# Designing a nanobody against a HicB-like antitoxin

The target is a HicB-like antitoxin domain-containing protein from Chroococcales: MPTLPIFFFNMITYIATIHKDKDSDYGVQFYDFPGCISAGESIEEAKMMAKEALIGHINLMVTDGDVIPTPSTLESILKDKDYQDAVAFTTVEISEAILTNENLYVKNM

The starting nanobody, numbered sequentially like the target: EVKLVESGGGLVQPGGSLRLSCAASGSGSFLFNMGWYRQTPGKQRDLVADINVLGSTRYGDSVKGRFTISRDNTKNTVYLQMNSLKPEDTAVYYCYGLDFIANEYWGQGTQVTVSS

In silico complex, binder last:
């Protein structure tokens, strides 16, 4: 077996909850990011919009110097009554490089 | 592959009752959310009711108070008790489900006809 170095991407996975009222579009929320919301007319659109919403939200948090939370488990999310009416879930993978706030670490050195 | 199998449709007089059942089968077939949509010709499918594994339910406005959804997680089956049926409830009723990662599954539909 060759011993070539392999570049590993460290990815962090956050859970989005999908909700729908009777006449609404699909709404998407992130337990770990209060205020990070999006919507879609279909499940497929909701999944796509969830990723875009989280990336944008995290970029603003990093710019503002906010602490990026670690992902909560599905079990812990579903203990919160505000999330118990979810109709489904999707996951969003984020590169750890964006979450580490590289500018902050460099500045503190 | 997940399959949804409906049963219990048919013809009933106004004021009558029917009970629909839908069983999910296949490898990995436990669905987080299960329920029913109905469709009349020329219209989109409308939510009748659904229920998630935690017991959280939704009902369409026109059926609230008359229909009751329930599920048996050990049988991977959802039930719709339809009481006080009206002619406007006449439709094809589709079993519907979402797995934990939001893949959609539909049954083939069962006809419910409410008529004198």
């Amino acid at each position: 077996m060759p011993t070539l170095p392999i570049f590993f991407f460290n990815m962090i996975t956050y859970i989005a909850t999908i909700h729908k009222d009777k006449d609404s579009d699909y709404g998407v929320q992130f337990y770990d990011f209060p205020g990070c919301i999006s919507a879609g007319e279909s499940i497929e659109e909701a999944k796509m919009m969830a990723k875009e919403a989280l990336i944008g939200h995290i970029n603003l948090m990093v710019t503002d110097g906010d602490v990026i939370p670690t992902p909560s488990t599905l079990e812990s999310i579903l203990k919160d009554k505000d999330y118990q009416d979810a109709v489904a879930f999707t996951t969003v993978e984020i590169s750890e490089a964006i979450l580490t706030n590289e500018n902050l670490y460099v500045k503190n050195m | 592959e997940v399959k949804l199998v409906e049963s219990g449709g048919g013809l009933v007089q106004p004021g009558g009752s029917l009970r629909l059942s839908c069983a999910a089968s296949g490898s990995g077939s436990f669905l987080f959310n299960m329920g029913w949509y109905r469709q009349t010709p020329g219209k989109q499918r409308d939510l009748v009711a659904d229920i998630n594994v935690l017991g959280s339910t939704r009902y369409g406005d026109s059926v609230k108070g008359r229909f009751t959804i329930s599920r048996d997680n050990t049988k991977n089956t959802v039930y719709l008790q339809m009481n006080s049926l009206k002619p406007e409830d006449t439709a094809v009723y589709y079993c519907y489900g979402l797995d934990f990662i939001a893949n959609e599954y539909w049954g083939q539909g069962t006809q419910v006809t409410v008529s004198s």

Every structure and binding effect described here is a computational prediction, not a measurement.

## The CDR loops and their neighbours

Q: Is L54F/I101D likely to harm binding?

A: No, it is predicted to help. In CDR2, F54 packs against target L78 and Q84, as leucine did. In CDR3, D101 keeps a backbone hydrogen bond to target K47 and adds bonds to T90 and T91, whose hydroxyls suit a carboxylate. Other contacts come and go, and neither change can be credited alone. This mutant becomes the parent, the best design so far, on which the next is built.

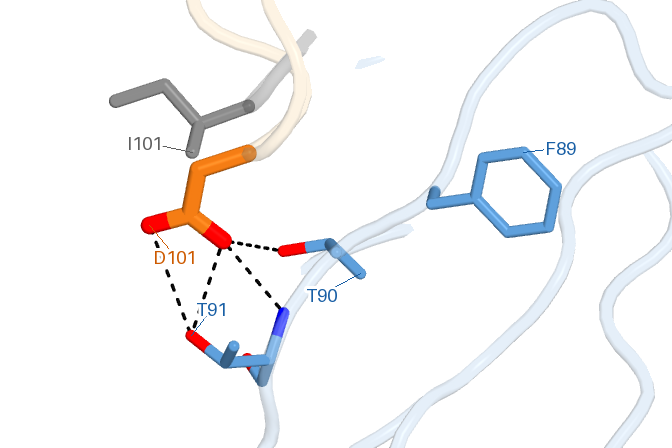
I101D beside target F89, T90 and T91, with the old side chain gray, the new one orange and target residues blue. Only one of the repeated predictions is pictured each time, with dashes for its possible hydrogen bonds; a bond that most other predictions lack is treated as absent in the text.

Q: Is this binder improved by F54M/E104Y?

A: It appears not; predicted binding worsens sharply, and the complex cannot be modelled reliably. Flexible methionine replaces the ring against target L78 and Q84, while tyrosine replaces the CDR3 glutamate lying on target I43. Either could be responsible.

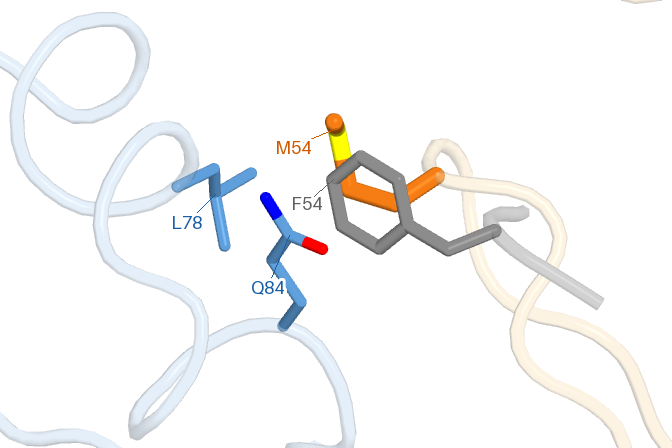
F54M beside target L78 and Q84.

Q: What does N33D/D101Y do to binding?

A: Predicted binding is greatly reduced, with no dependable pose. In the parent, N33 of CDR1 bonds to the backbone of target V87, and D101 to target T90 and T91. Aspartate lacks asparagine's hydrogen bond donor, and tyrosine is much bulkier than aspartate, so both sites may suffer.

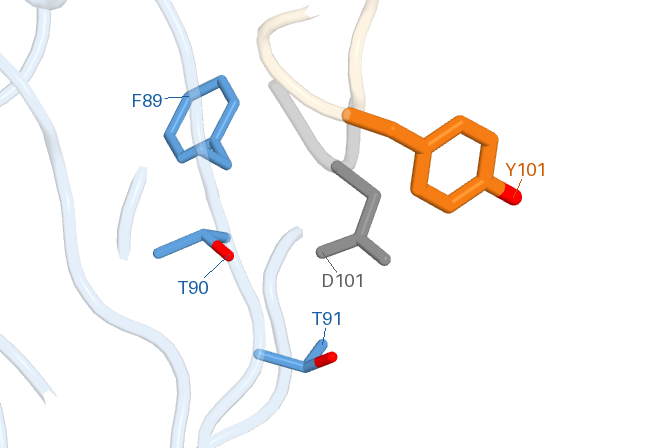
D101Y beside target F89, T90 and T91.

## CDR2 and the target loop around D85

Q: Tighter or looser binding after N52E/F54W?

A: Far looser, by prediction, and the binder's placement is uncertain. Its N52 had bonded to the backbone of target Q84 and A86. Glutamate is longer and cannot donate to backbone carbonyls, and tryptophan may crowd target L78, but the two effects cannot be separated.

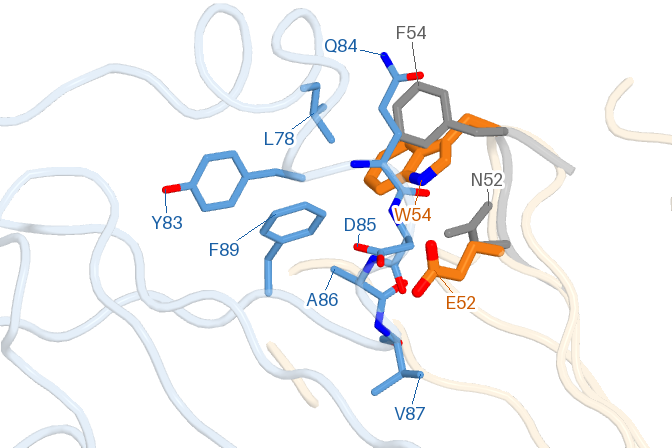
N52E/F54W laid onto the parent's pose, near target L78, Q84 and A86.

Q: Does the S56Y mutant hold the target more tightly?

A: Seemingly yes, in the prediction. Serine only grazed target Q84 and D85, whereas tyrosine packs against both, probably because its broad ring covers loop surface that serine cannot reach. The binder's D101 also gains packing against target T91. S56Y joins the parent.

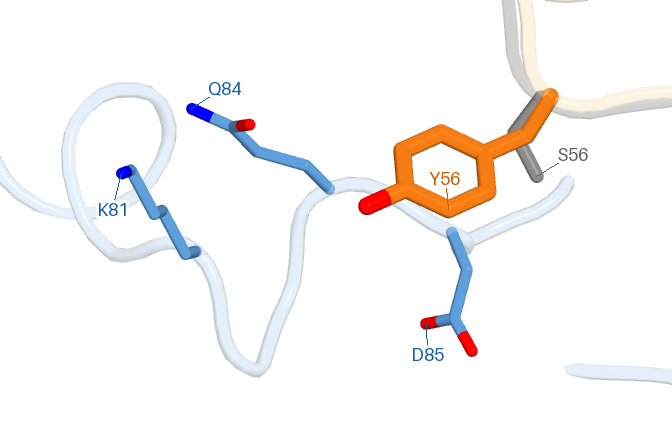
S56Y beside target K81, Q84 and D85.

## CDR1 and the target strand from V87

Q: Compared with the parent, does F32Y/N33L improve binding?

A: Yes, predicted binding improves. Y32 keeps phenylalanine's packing along target A86, V87, A88 and F89, and adds a hydrogen bond to the A86 backbone. L33 gives up asparagine's bond to target V87 and only brushes it. The backbone of binder D101 also gains a bond to target T90. Both changes are carried forward.

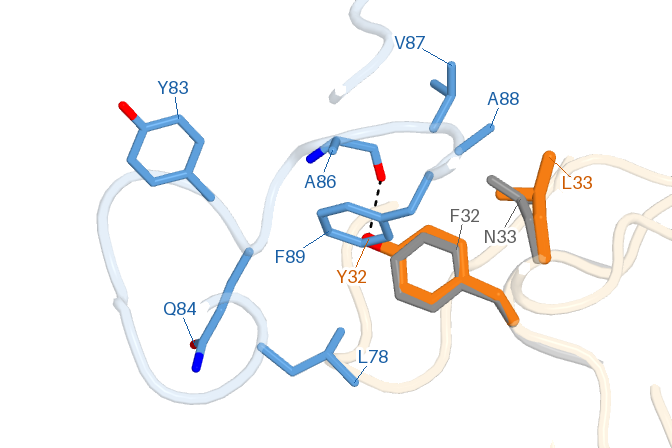
F32Y/N33L near target A86, V87, A88 and F89.

Q: Is Y32F likely to be harmful?

A: Yes, it is predicted to be very harmful. The ring packs against the same target residues, but the bond to A86 disappears, and binder F100 loses contact with target L78. This reversal isolates the hydroxyl, which seems important, at least with leucine at binder position 33.

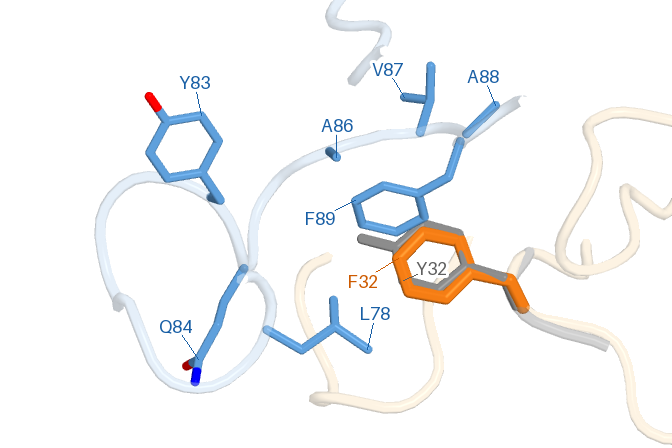
Y32F beside target A86, V87, A88 and F89.

## Across CDR3, CDR2 and CDR1

Q: Is the binder improved by L98N/D101R?

A: It appears not; modelled binding is much weaker. In CDR3, leucine packed against target I43, while polar N98 merely skims target A88. R101 loses the bonds to target T90 and T91 and hardly reaches F89. A hydrophobic contact and a polar network vanish together, so their shares are unclear.

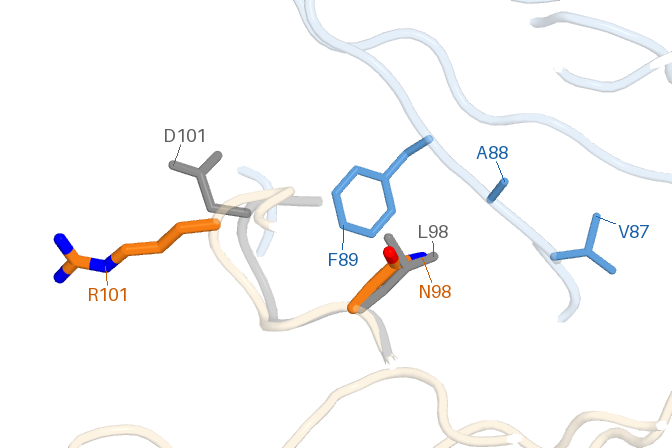
L98N/D101R near target V87, A88 and F89, with the old binder laid onto the new pose.

Q: What is the consequence of Y56G?

A: Predicted binding drops steeply, and no trustworthy pose emerges. Glycine removes the ring that covered target Q84 and D85, and may also make CDR2 floppier.

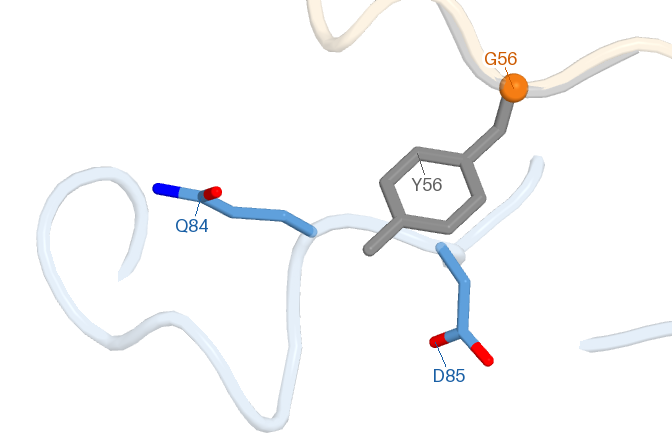
Y56G laid onto the parent's pose, beside target Q84 and D85.

Q: Tighter or looser after F100V/D101S?

A: Much looser, as computed, with no settled placement. Valine is probably too short to match the binder's F100 against target L74 and L78. Serine offers less reach than aspartate, and no charge, for bonding to target T90 and T91. Either loss could matter.

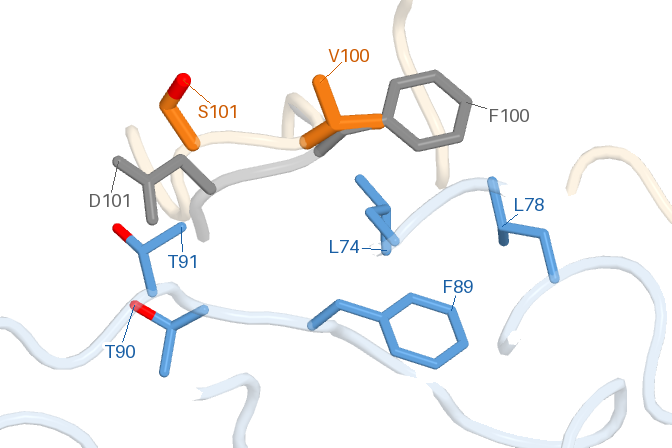
F100V/D101S laid onto the parent's pose, near target L74, L78, T90 and T91.

Q: Does Y32R/Y56H grip the target more tightly?

A: Seemingly not; its predicted grip is far weaker and its pose unreliable. Arginine brings charge to the largely nonpolar target stretch from A86 to F89, and histidine offers a smaller ring to target Q84 and D85. Neither is tested alone.

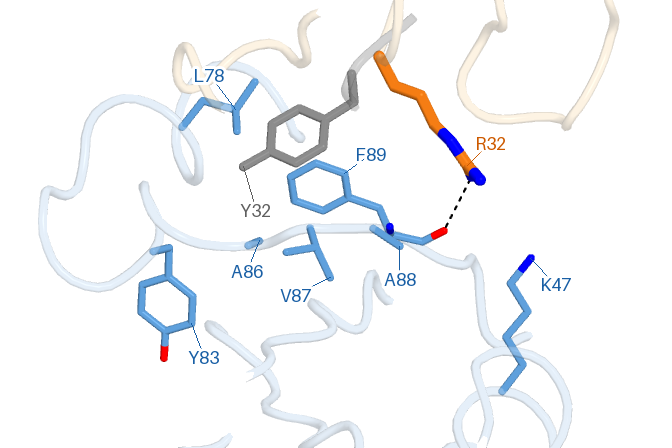
Y32R near target A86, V87, A88 and F89.

## CDR2 and CDR1 side by side

Q: Against the parent, does R58N improve binding?

A: No, predicted binding is on a par. Arginine in CDR2 packed against target V87 but sat near the like charge of target K20; neutral asparagine packs against K20 instead. Binder D61 loses packing against target K22, and D101 its backbone bond to target T90. Relief from repulsion may offset these losses. The parent keeps R58.

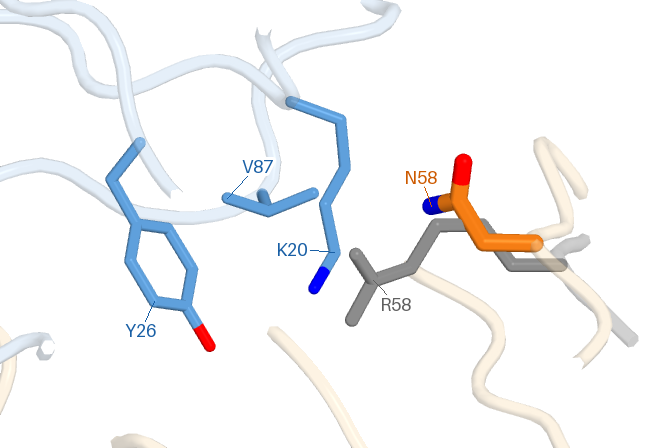
R58N near target K20, Y26 and V87.

Q: Is Y56N likely to harm binding?

A: Yes, it is predicted to be harmful. Asparagine still packs against target D85, but trades packing on Q84 for a hydrogen bond to its backbone. With serine and glycine also faring worse than tyrosine, broad coverage seems to count for more here than an added bond.

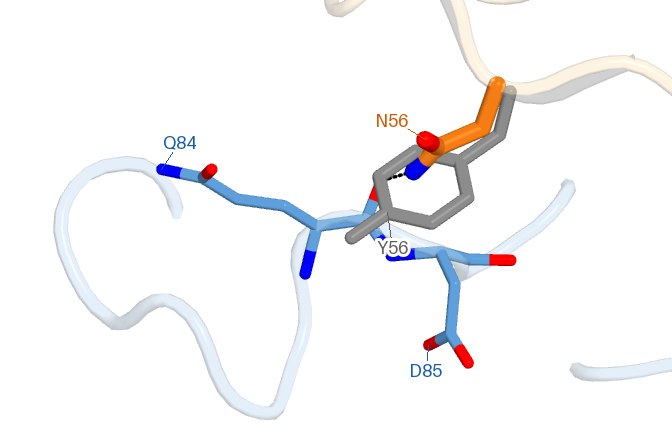
Y56N beside target Q84 and D85.

Q: Is the binder improved by Y32F/L33P?

A: It appears not; predicted binding falls heavily, and the pose is in doubt. Losing the hydroxyl that bonds to target A86 was already costly alone. Proline may also distort CDR1 near target V87, but this mutant cannot establish that.

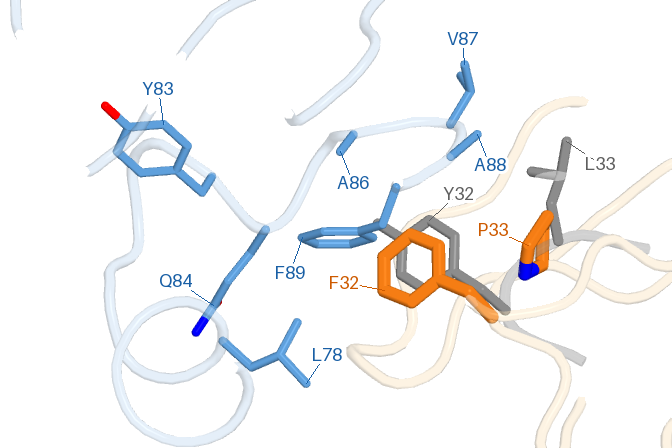
Y32F/L33P near target A86, V87, A88 and F89.

Q: What does V53I mean for binding?

A: Predicted binding is essentially unaltered. Neither valine nor isoleucine at this CDR2 position makes lasting contact with the target, which probably explains why the extra carbon matters little. The parent keeps V53.

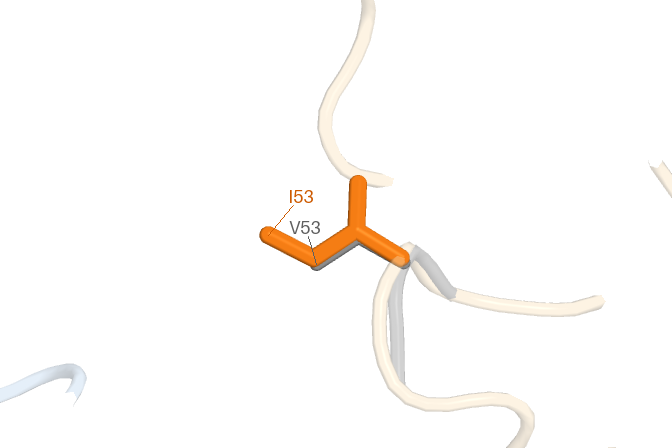
V53I, with no target residue close enough to be drawn.

Q: Tighter or looser after L33W?

A: Far looser, the prediction says, with no credible pose. Leucine had only slight contact with target V87, so lost contacts hardly explain this. Tryptophan may be too large for the space, or may displace its binder neighbour Y32.

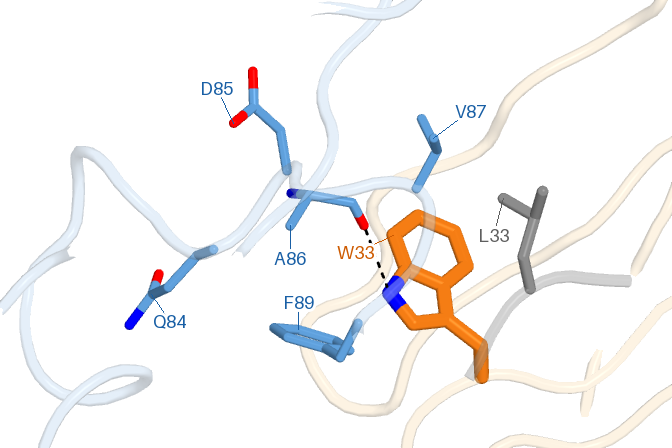
L33W near target D85, A86 and V87.

## Along the target strand to T91

Q: Does Y32L/R58W hold on more tightly?

A: Seemingly not; the modelled grip loosens greatly and the binder shifts. L32 still packs against target V87, A88 and F89 but loses A86 entirely, while W58 packs against target K20 and V87. Binder D61, F100 and D101 also lose contacts. The result fits a need for tyrosine's hydroxyl, though tryptophan may contribute.

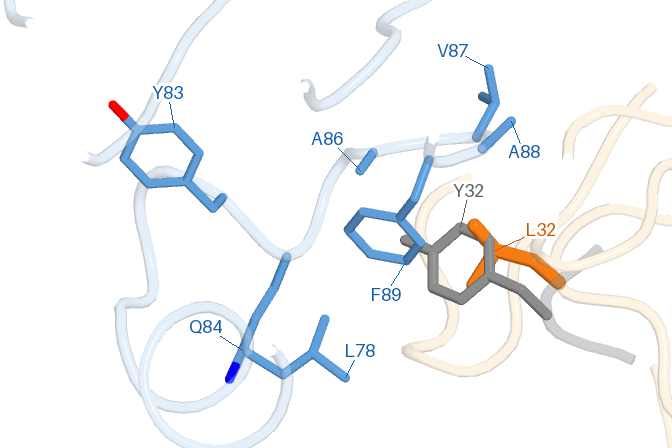
Y32L beside target A86, V87, A88 and F89.

Q: Compared with the parent, does D101I improve binding?

A: No, predicted binding declines sharply. Isoleucine's side chain cannot form hydrogen bonds, and the residue leaves target T90 and T91, only grazing K47 and F89. Binder F100 loses target L78, and A102 its backbone bond to target K47. This single change suggests that aspartate anchors CDR3.

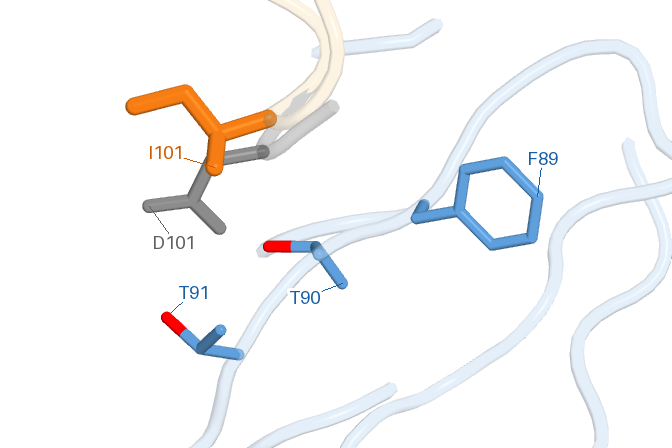
D101I near target F89, T90 and T91.

## What this target wants

The best design carries F32Y/N33L/L54F/S56Y/I101D. It has a confidently modelled interface and is predicted to bind far better than the starting nanobody.

Its sequence: EVKLVESGGGLVQPGGSLRLSCAASGSGSFLYLMGWYRQTPGKQRDLVADINVFGYTRYGDSVKGRFTISRDNTKNTVYLQMNSLKPEDTAVYYCYGLDFDANEYWGQGTQVTVSS

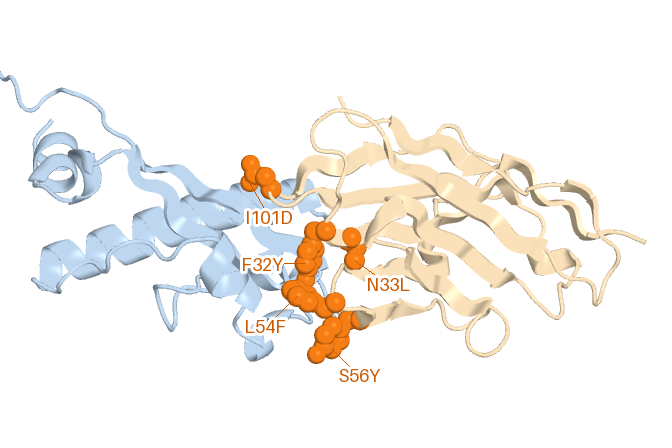
The whole final complex, target pale blue and binder pale orange, with side chains that differ from the start as orange spheres.

The predictions favor three binder residues most clearly, each supported by a single change. Y32 lays a ring along target A86 to F89 and bonds to the A86 backbone. Y56 covers target Q84 and D85. D101 supplies a short carboxylate for target T90 and T91.

Around them, the models pair binder N52 with the backbone of target Q84 and A86, F54 with target L78 and Q84, F100 with target L74 and L78, and L98 and E104 with target I43. These positions were changed only in pairs, so their individual preferences are less certain. Binder positions 53 and 58 tolerate isoleucine and asparagine respectively.

In the binder, the predictions argue against removing the hydroxyl at 32, putting tryptophan at 33, shrinking the side chain at 56, or replacing the aspartate at 101 with a nonpolar residue.